A binder for this site on Cox17, the cytochrome c oxidase copper chaperone from Clavicipitaceae, had to fit a largely helical surface where acidic side chains and a lysine lay among phenylalanines, cysteines and neutral polar groups. Covering such a surface displaces water, and buried polar atoms then need new partners.

The target sequence was: MDATSFAIPSSSVQADSSTASLHTATKPKPCCVCKDEKSKRDECMLFSKAPNPAADCKSFVEQYKTCMAGFGYKV

The starting antibody Fv was: VH: QVQLVQSGAEVKKPGASVKVSCKAFGYTFTGYTIHWVRQAPGQGLEWVGWIFPISGMTRYAQKFQGRVTMTRDTSISTAYMELSRLRSDDTAVYYCARSGRGGIIGIDSWGQGTMVTVSS VL: DIQMTQSPSSVSASVGDRVTIACQASQYILRYLNWYQQRPGKAPQLLIYKASNLESGVPSRFSGSGSGTDFTLTINSLQPEDFATYYCQQSASIIYTFGGGTKLEIK

In silico complex, binder last:
Amino acid sequence: MDATSFAIPSSSVQADSSTASLHTATKPKPCCVCKDEKSKRDECMLFSKAPNPAADCKSFVEQYKTCMAGFGYKV
Amino acid sequence: QVQLVQSGAEVKKPGASVKVSCKAFGYTFTGYTIHWVRQAPGQGLEWVGWIFPISGMTRYAQKFQGRVTMTRDTSISTAYMELSRLRSDDTAVYYCARSGRGGIIGIDSWGQGTMVTVSS
Amino acid sequence: DIQMTQSPSSVSASVGDRVTIACQASQYILRYLNWYQQRPGKAPQLLIYKASNLESGVPSRFSGSGSGTDFTLTINSLQPEDFATYYCQQSASIIYTFGGGTKLEIK
Repeated sequence: MDATSFAIPSSSVQADSSTASLHTATKPKPCCVCKDEKSKRDECMLFSKAPNPAADCKSFVEQYKTCMAGFGYKV
Repeated sequence: QVQLVQSGAEVKKPGASVKVSCKAFGYTFTGYTIHWVRQAPGQGLEWVGWIFPISGMTRYAQKFQGRVTMTRDTSISTAYMELSRLRSDDTAVYYCARSGRGGIIGIDSWGQGTMVTVSS
Repeated sequence: DIQMTQSPSSVSASVGDRVTIACQASQYILRYLNWYQQRPGKAPQLLIYKASNLESGVPSRFSGSGSGTDFTLTINSLQPEDFATYYCQQSASIIYTFGGGTKLEIK
């Protein structure tokens, strides 16, 4: 199946007269994806000298959120 | 030895589309991000976008949104960039390039570049 | 988007000189700033990643420093092969951006 164009748990094949070969897909656990992006966000939050580190680190937060969204996780 | 080999030069008329290919060698293609970066003659580097090959997820610079499509075929370790509705100011060398996911270690391998010339 | 401003846009120098190139980010990028060298007619090559780490095979006369928004590339004892254009680039955002480049020319 096309990945349902973007399905993270992917898919594989069976088939018959229908395109609906169902594939059991396992989604990687949240702890185990986007580790580099998470590490960069956490490093930024730790070392920011701003009164509100989130303001300094918003691009890193967005980068991590975007990576997680690609795996189907809202953070 | 990591290597990215791109398709050959293209000459196009305004309004046409171009599709550039980038074949990867010497590493696990799906484990790294592929970037596309262009350089007009005598100008600086301009980031076009990236694709992450395992998922097909993409992001594009705002100025190319709606005109660029990045795809890949993981069975042959090849990435593609298609740019539509070409104009003369799209004349540039287009590079594909690799980085680790997450941007920790920069863009560490570059293709040889593909010259795309758009002229009437 | 995070804008990267390089200065100077060009510099003229002699072999043996020390050259410093600056890069400023419009937003805080901690140390997620890379430097590239591009020789005429060639693809760019990574010199320095994460502000100060030399890429493998890069001579020790190159060094990088900075954090936050202000970054510097320094070349000590310039060699003939160092006459090239240098670009900084941030990897702190989902959209990457390059500086405008600094052309280093022989005096």

All structures and binding effects described here were predicted by computation, and none was measured. Numbering is sequential along each chain, with binder residues marked VH or VL. Each step modified the template, meaning the best design so far.

The first step changed VL tyrosine 32 to glutamine, and predicted binding moved downward. This CDR-L1 tyrosine had rested against target Lys40, Glu43 and Phe60 while hydrogen bonding to Glu43. The variant could not be placed reliably, so its contacts were unknown. Glutamine can form hydrogen bonds too, but probably could not replace the ring's broad packing surface.

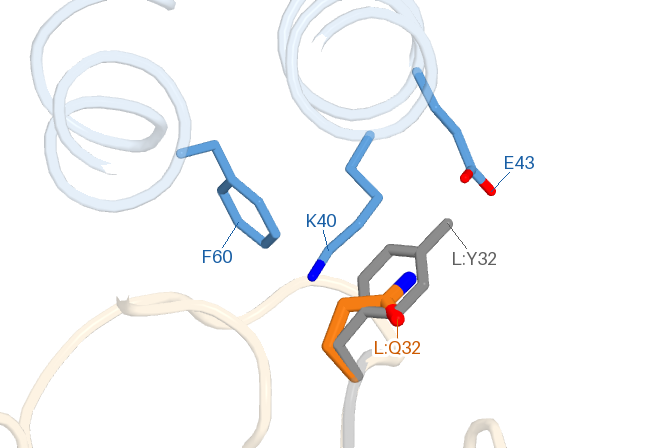
VL tyrosine 32 (gray) to glutamine (orange) is overlaid on the earlier pose, with target Lys40, Glu43 and Phe60 in blue. Each close-up shows one of several predicted models, with close polar atoms joined by dashes; only those that persist from model to model count as bonds in the text.

With VL glutamate 55 to glutamine and VL isoleucine 94 to valine, the modelled hold on the target tightened, and both entered the template. VL position 55, in CDR-L2, made no lasting contact before or after. In CDR-L3, the smaller valine met target Glu62, Gln63 and Thr66 just as isoleucine had. The pose shifted, but the contacts did not explain the gain or reveal which substitution mattered.

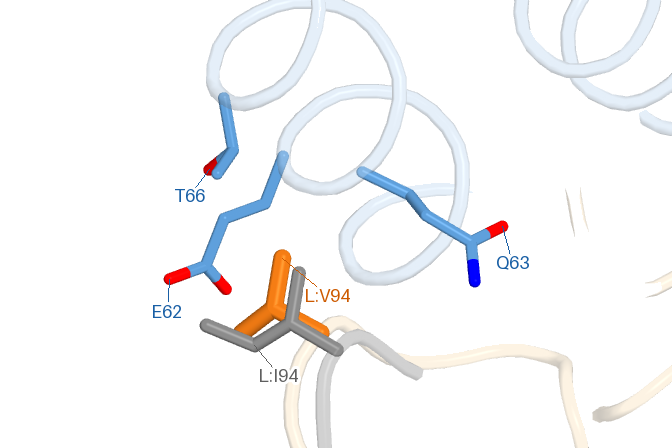
VL isoleucine 94 to valine is shown beside target Glu62, Gln63 and Thr66.

Changing VL alanine 92 to arginine brought a large decrease in predicted binding. The CDR-L3 alanine had lain against target Phe60 and made a backbone hydrogen bond to target Ser59. No dependable pose emerged with arginine, suggesting that such a close approach left little room for a long, charged side chain.

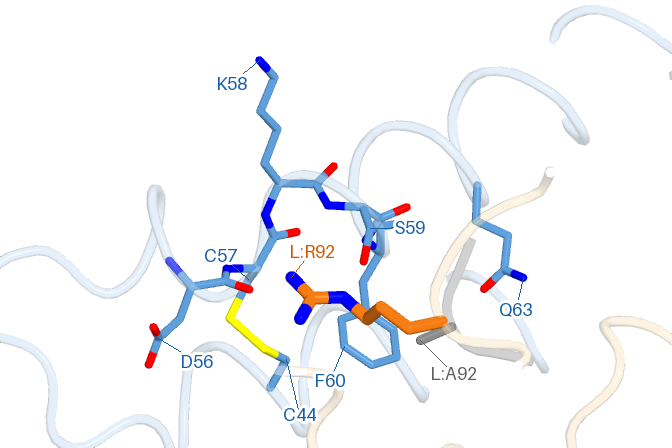
VL alanine 92 to arginine is overlaid on the earlier pose near target Asp56, Ser59, Phe60 and Gln63.

Next came VH methionine 57 to glutamine, and relative to the template, computed binding improved. Methionine in this CDR-H2 position had touched target Thr66 and Gly70. Glutamine gave up Gly70 but stayed against Thr66 and hydrogen bonded to its backbone. An amide of similar length plausibly satisfied a polar group that methionine could only cover. The substitution was kept.

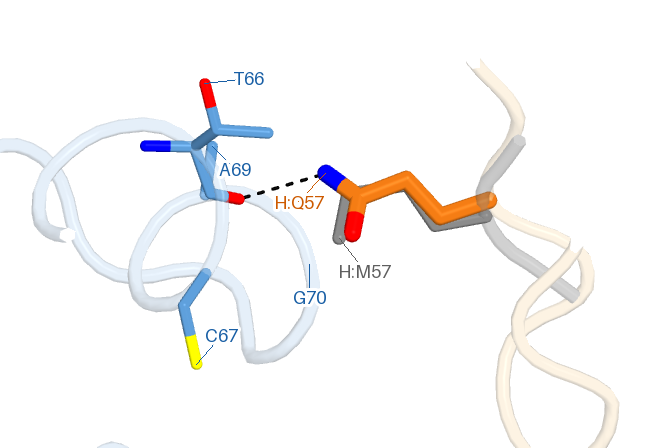
VH methionine 57 to glutamine is shown with target Thr66, Cys67, Ala69 and Gly70.

Pairing VL alanine 92 to glycine with VL serine 93 to glycine sent predicted binding downward. The backbone hydrogen bonds to target Ser59 and Gln63 survived, but alanine's packing against Phe60 vanished. VL Tyr28 also lost target Ser48, while VH Gln57 reached target Gly70. The missing methyl group and a floppier loop could both have contributed.

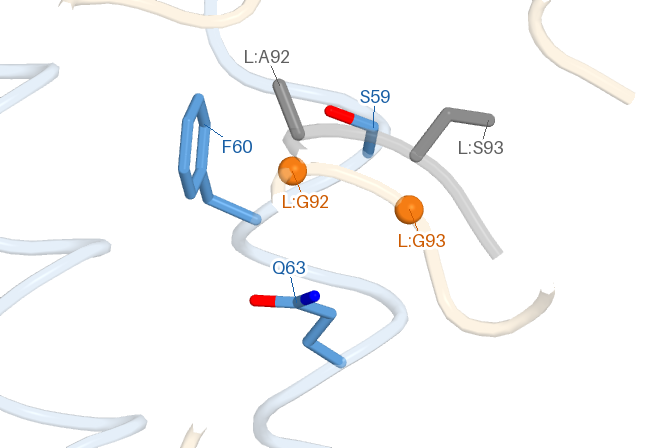
VL alanine 92 and serine 93, each changed to glycine, appear with target Ser59, Phe60 and Gln63.

With VH glycine 103 to tyrosine and VL tyrosine 28 to arginine, the predicted hold loosened greatly. The new CDR-H3 tyrosine met target Glu37 and Gln63 and made a backbone hydrogen bond to Lys40, which glycine had only grazed. The CDR-L1 arginine traded packing against target Cys44, Ser48 and Asp56 for a salt bridge to Asp56. In the shifted pose, VH Arg59 gained a hydrogen bond to target Thr66, but VH Arg101 lost its salt bridge to target Glu37. The new contacts apparently did not repay those displaced.

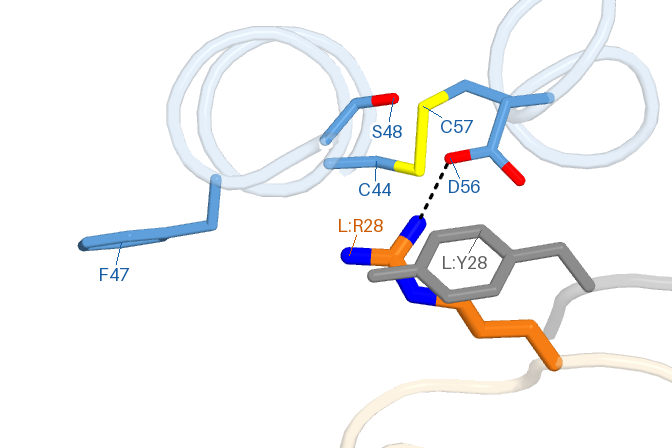
VL tyrosine 28 to arginine is shown near target Cys44, Phe47, Ser48 and Asp56.

For VH arginine 101 to phenylalanine with VL tyrosine 28 to lysine, the computed change in binding was a steep decrease. The CDR-H3 arginine had paired with target Glu37 and leaned on Cys67, whereas phenylalanine merely brushed Asp36, Glu37 and Phe71. Lysine replaced the tyrosine's packing with a salt bridge to target Asp56. Neither this nor a new backbone hydrogen bond from VH Gly102 to target Glu37 seemed to compensate.

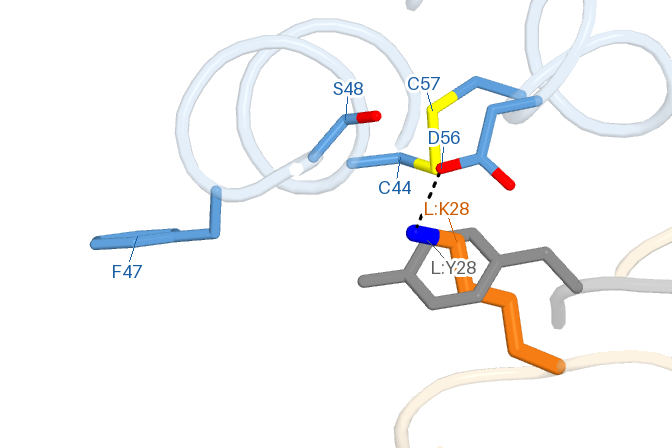
VL tyrosine 28 to lysine is shown near target Cys44, Phe47, Ser48 and Asp56.

The next step combined VH glutamine 57 to tyrosine with VL serine 93 to phenylalanine, and predicted binding deteriorated sharply. Glutamine had bonded to the backbone of target Thr66, and serine had made a backbone hydrogen bond to target Gln63. The variant had no trustworthy pose, so crowding by either ring remained a conjecture.

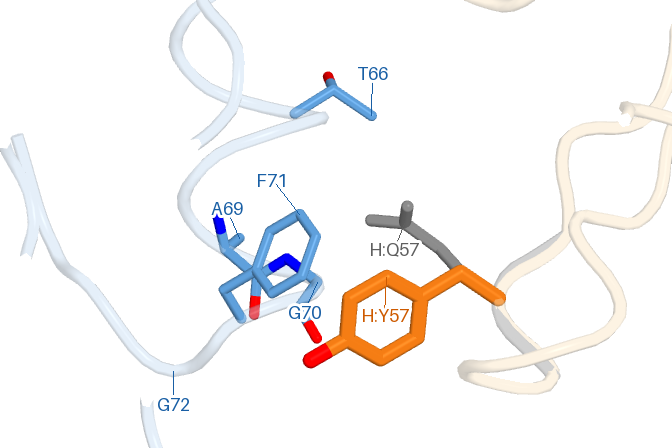
VH glutamine 57 to tyrosine is overlaid on the earlier pose near target Thr66, Ala69 and Gly70.

Changing VH glycine 102 to glutamine and VL serine 93 to glutamine drove expected binding far downward. VH Gln102 lay against target Asp36 and Lys40, and VL Gln93 skimmed target Ser59 and Gln63, but both positions lost their backbone hydrogen bonds. As the pose moved, VL Lys50 paired with target Glu43, and VL Ala92 and Val94 made backbone hydrogen bonds to target Gln63. However, VH Trp50 and Gln57 let go of target Thr66, so part of the cost may have arisen away from the substitutions.

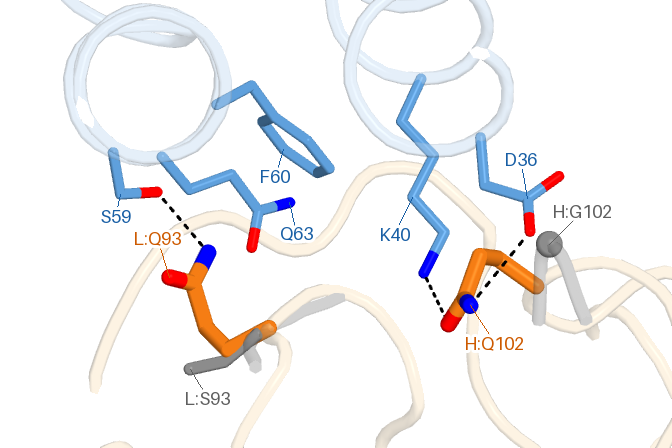
VH glycine 102 and VL serine 93, each changed to glutamine, appear near target Asp36, Lys40, Ser59 and Gln63, with the old binder overlaid on the new pose.

With VL alanine 92 to phenylalanine, the modelled hold weakened severely. A ring might have seemed a natural partner for target Phe60, which alanine had touched, yet no reliable pose resulted. Since arginine had behaved similarly, size was a likelier obstacle than charge.

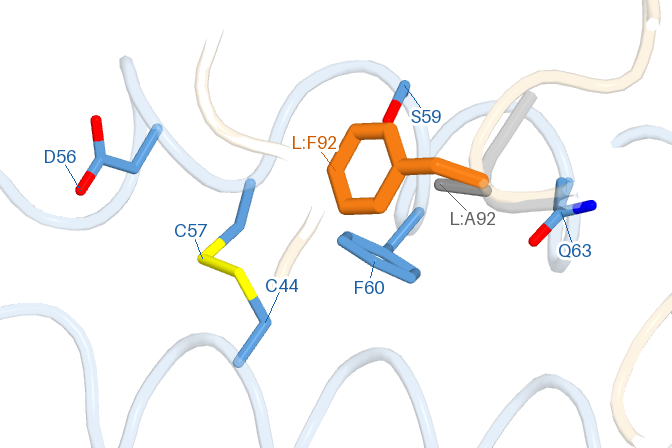
VL alanine 92 to phenylalanine is overlaid on the earlier pose near target Ser59, Phe60 and Gln63.

VH glycine 100 to glutamate together with VH glycine 102 to serine increased predicted binding, and both joined the template. Serine kept the backbone hydrogen bond to target Lys40 and added packing against Asp36, while VH Arg59 gained a hydrogen bond to target Thr66. Glutamate, replacing a glycine with no stable contact, sat near the similarly charged target Asp36, which would ordinarily be unfavorable. The added contacts or a stiffer CDR-H3 may have outweighed that repulsion, but neither substitution was tested alone.

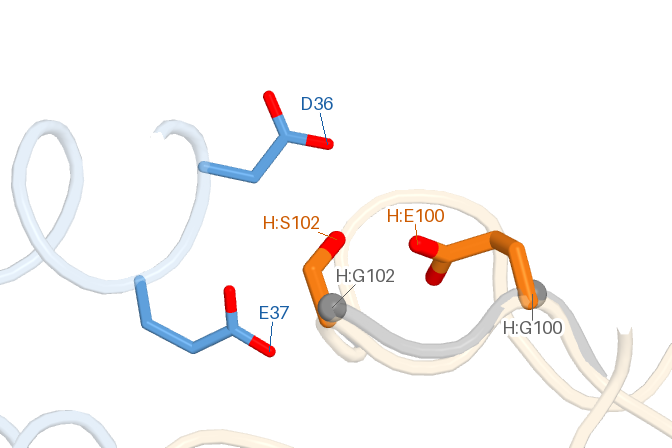
VH glycine 100 to glutamate and glycine 102 to serine appear near target Asp36 and Glu37, with the old binder overlaid on the new pose.

After VH arginine 59 to leucine and VH glycine 103 to glutamine, computed binding fell far below the template's. Leucine could not supply arginine's hydrogen bond from CDR-H2 to target Thr66, and glutamine, like glycine, scarcely reached target Lys40. The pose shifted, and VH Ser102 gained a hydrogen bond to target Asp36. Losing the Thr66 bond was a plausible cost, though bulk at VH 103 may also have hurt.

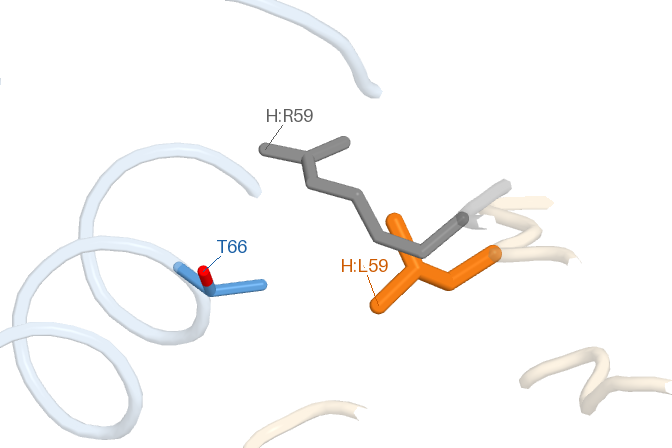
VH arginine 59 to leucine is shown beside target Thr66.

Changing VH isoleucine 54 to alanine moved predicted binding in no clear direction, and the template was retained. Neither residue engaged the target consistently from this CDR-H2 position, which probably explained the indifference.

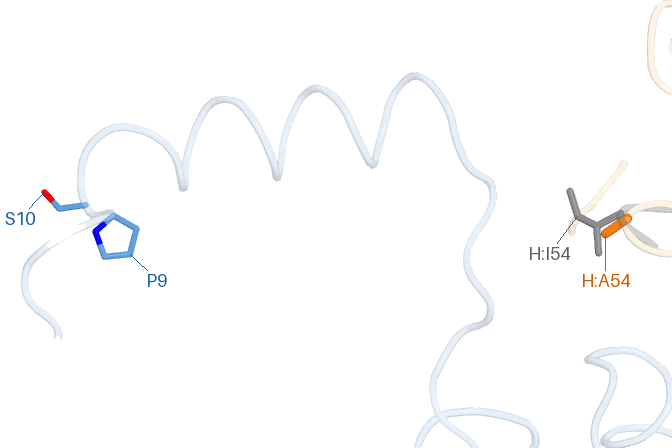
VH isoleucine 54 to alanine is shown with target Pro9 and Ser10.

With VL leucine 30 to tyrosine and VL alanine 92 to serine, the expected hold loosened. The CDR-L1 leucine had covered target Glu43, Cys44 and Phe60. Tyrosine hydrogen bonded to Glu43 and lay against it and Phe47, abandoning Cys44 and Phe60. Serine preserved alanine's contacts, and in the shifted pose VL Lys50 formed a salt bridge to target Glu43. Leucine's nonpolar fit may have been worth more, although a cost from serine could not be excluded.

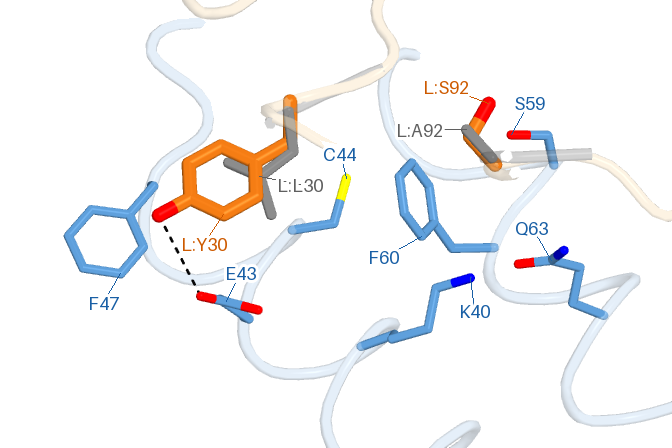
VL leucine 30 to tyrosine and alanine 92 to serine appear with target Glu43, Cys44, Phe47 and Phe60.

VH glutamine 57 to tyrosine, now with VL serine 93 to leucine, produced a large decrease in modelled binding. Without a credible pose, the fate of the hydrogen bonds to target Thr66 and Gln63 was unknown. Both steps containing this tyrosine had also enlarged VL 93, so the two effects remained entangled.

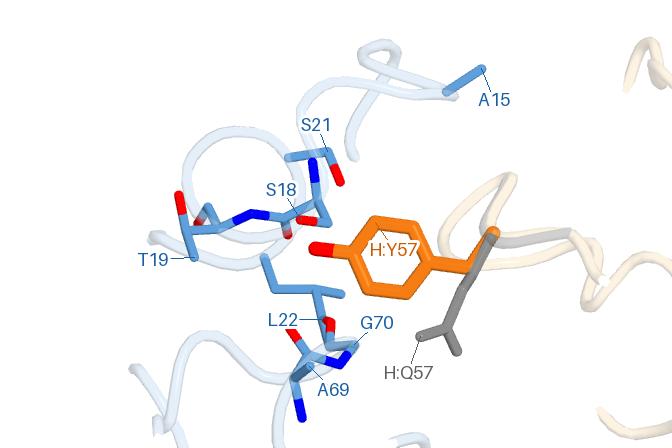
VH glutamine 57 to tyrosine is overlaid on the earlier pose near target Leu22, Ala69 and Gly70.

A single substitution followed, VH arginine 101 to methionine, and predicted binding deteriorated greatly against the template. Methionine only grazed target Glu37, losing both the salt bridge there and the packing against Cys67. Because methionine is also long and flexible, the result pointed to arginine's charged tip as the important feature.

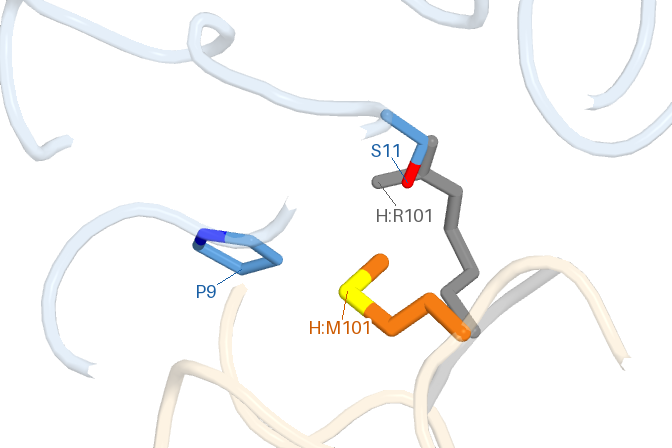
VH arginine 101 to methionine appears with target Pro9 and Ser11, with the old binder overlaid on the new pose.

Combining VH arginine 59 to glutamine with VL tyrosine 32 to isoleucine pushed computed binding steeply downward. Arginine had hydrogen bonded to target Thr66, while tyrosine had bonded to target Glu43 and covered Lys40 and Phe60. No convincing pose was found. Isoleucine lacks both ring and hydroxyl, and glutamine has less reach than arginine, so either could have contributed.

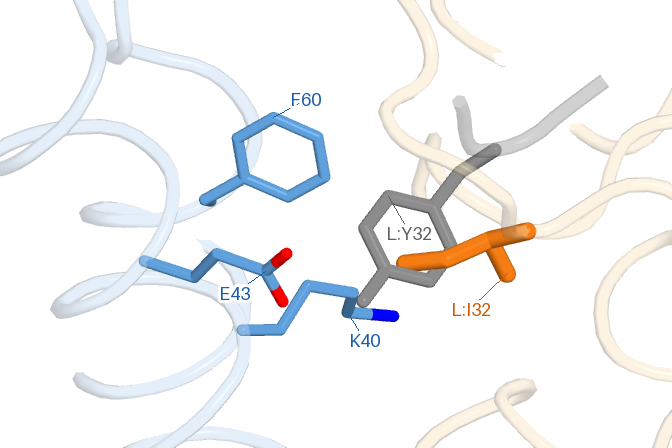
VL tyrosine 32 to isoleucine is shown with target Lys40, Glu43 and Phe60.

With VH serine 102 to asparagine and VH isoleucine 104 to valine, the predicted hold loosened greatly. Asparagine kept serine's contacts and added a hydrogen bond to target Asp36, and VH Glu100 no longer sat close to that aspartate. Valine, however, lost isoleucine's packing against target Asp36 and Lys40, retaining only a glancing touch on the lysine. That packing may have mattered more than the apparent polar gains.

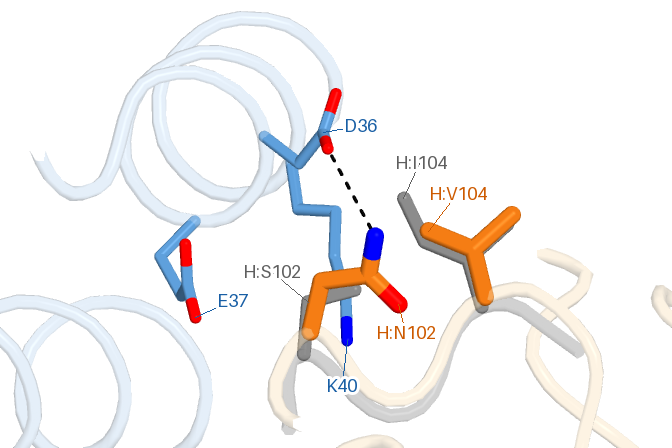
VH serine 102 to asparagine and isoleucine 104 to valine appear with target Asp36, Glu37 and Lys40.

The best design overall carried VH Gln57, Glu100 and Ser102 with VL Gln55 and Val94. It was predicted to bind far better than the starting antibody, with moderate confidence in its modelled interface.

Its sequence was: VH: QVQLVQSGAEVKKPGASVKVSCKAFGYTFTGYTIHWVRQAPGQGLEWVGWIFPISGQTRYAQKFQGRVTMTRDTSISTAYMELSRLRSDDTAVYYCARSERSGIIGIDSWGQGTMVTVSS VL: DIQMTQSPSSVSASVGDRVTIACQASQYILRYLNWYQQRPGKAPQLLIYKASNLQSGVPSRFSGSGSGTDFTLTINSLQPEDFATYYCQQSASVIYTFGGGTKLEIK

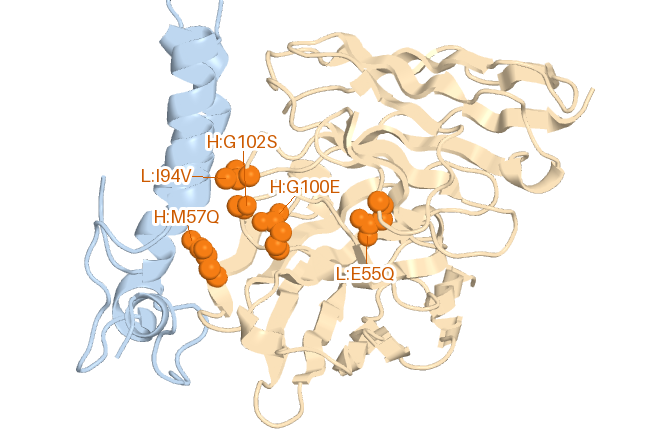
The final complex shows the target in pale blue and the binder in pale orange, with side chains that differ from the start as orange spheres.

On VL, the predictions favored aromatic or nonpolar side chains at Tyr28, Leu30 and Tyr32, covering the target around Cys44 and Phe60, with Tyr32 and Arg31 also satisfying target Glu43. They favored a compact CDR-L3, whose Ser91, Ala92 and Ser93 made backbone hydrogen bonds to target Lys40, Ser59 and Gln63, with Val94 packing alongside.

On VH, they favored a positive Arg101 opposite target Glu37, a small Ser102 (tested only with Glu100) and a nonpolar Ile104 beside target Asp36 and Lys40. Around target Thr66, they favored packing by VH Trp50 and hydrogen bonds from VH Gln57 and Arg59.

The predictions argued most directly against bulk at VL 92 and against losing the VL Tyr32 ring or the VH Arg101 charge. Paired substitutions also cautioned against enlarging VL 93 or VH 103, and against trading established packing for an extra salt bridge or hydrogen bond.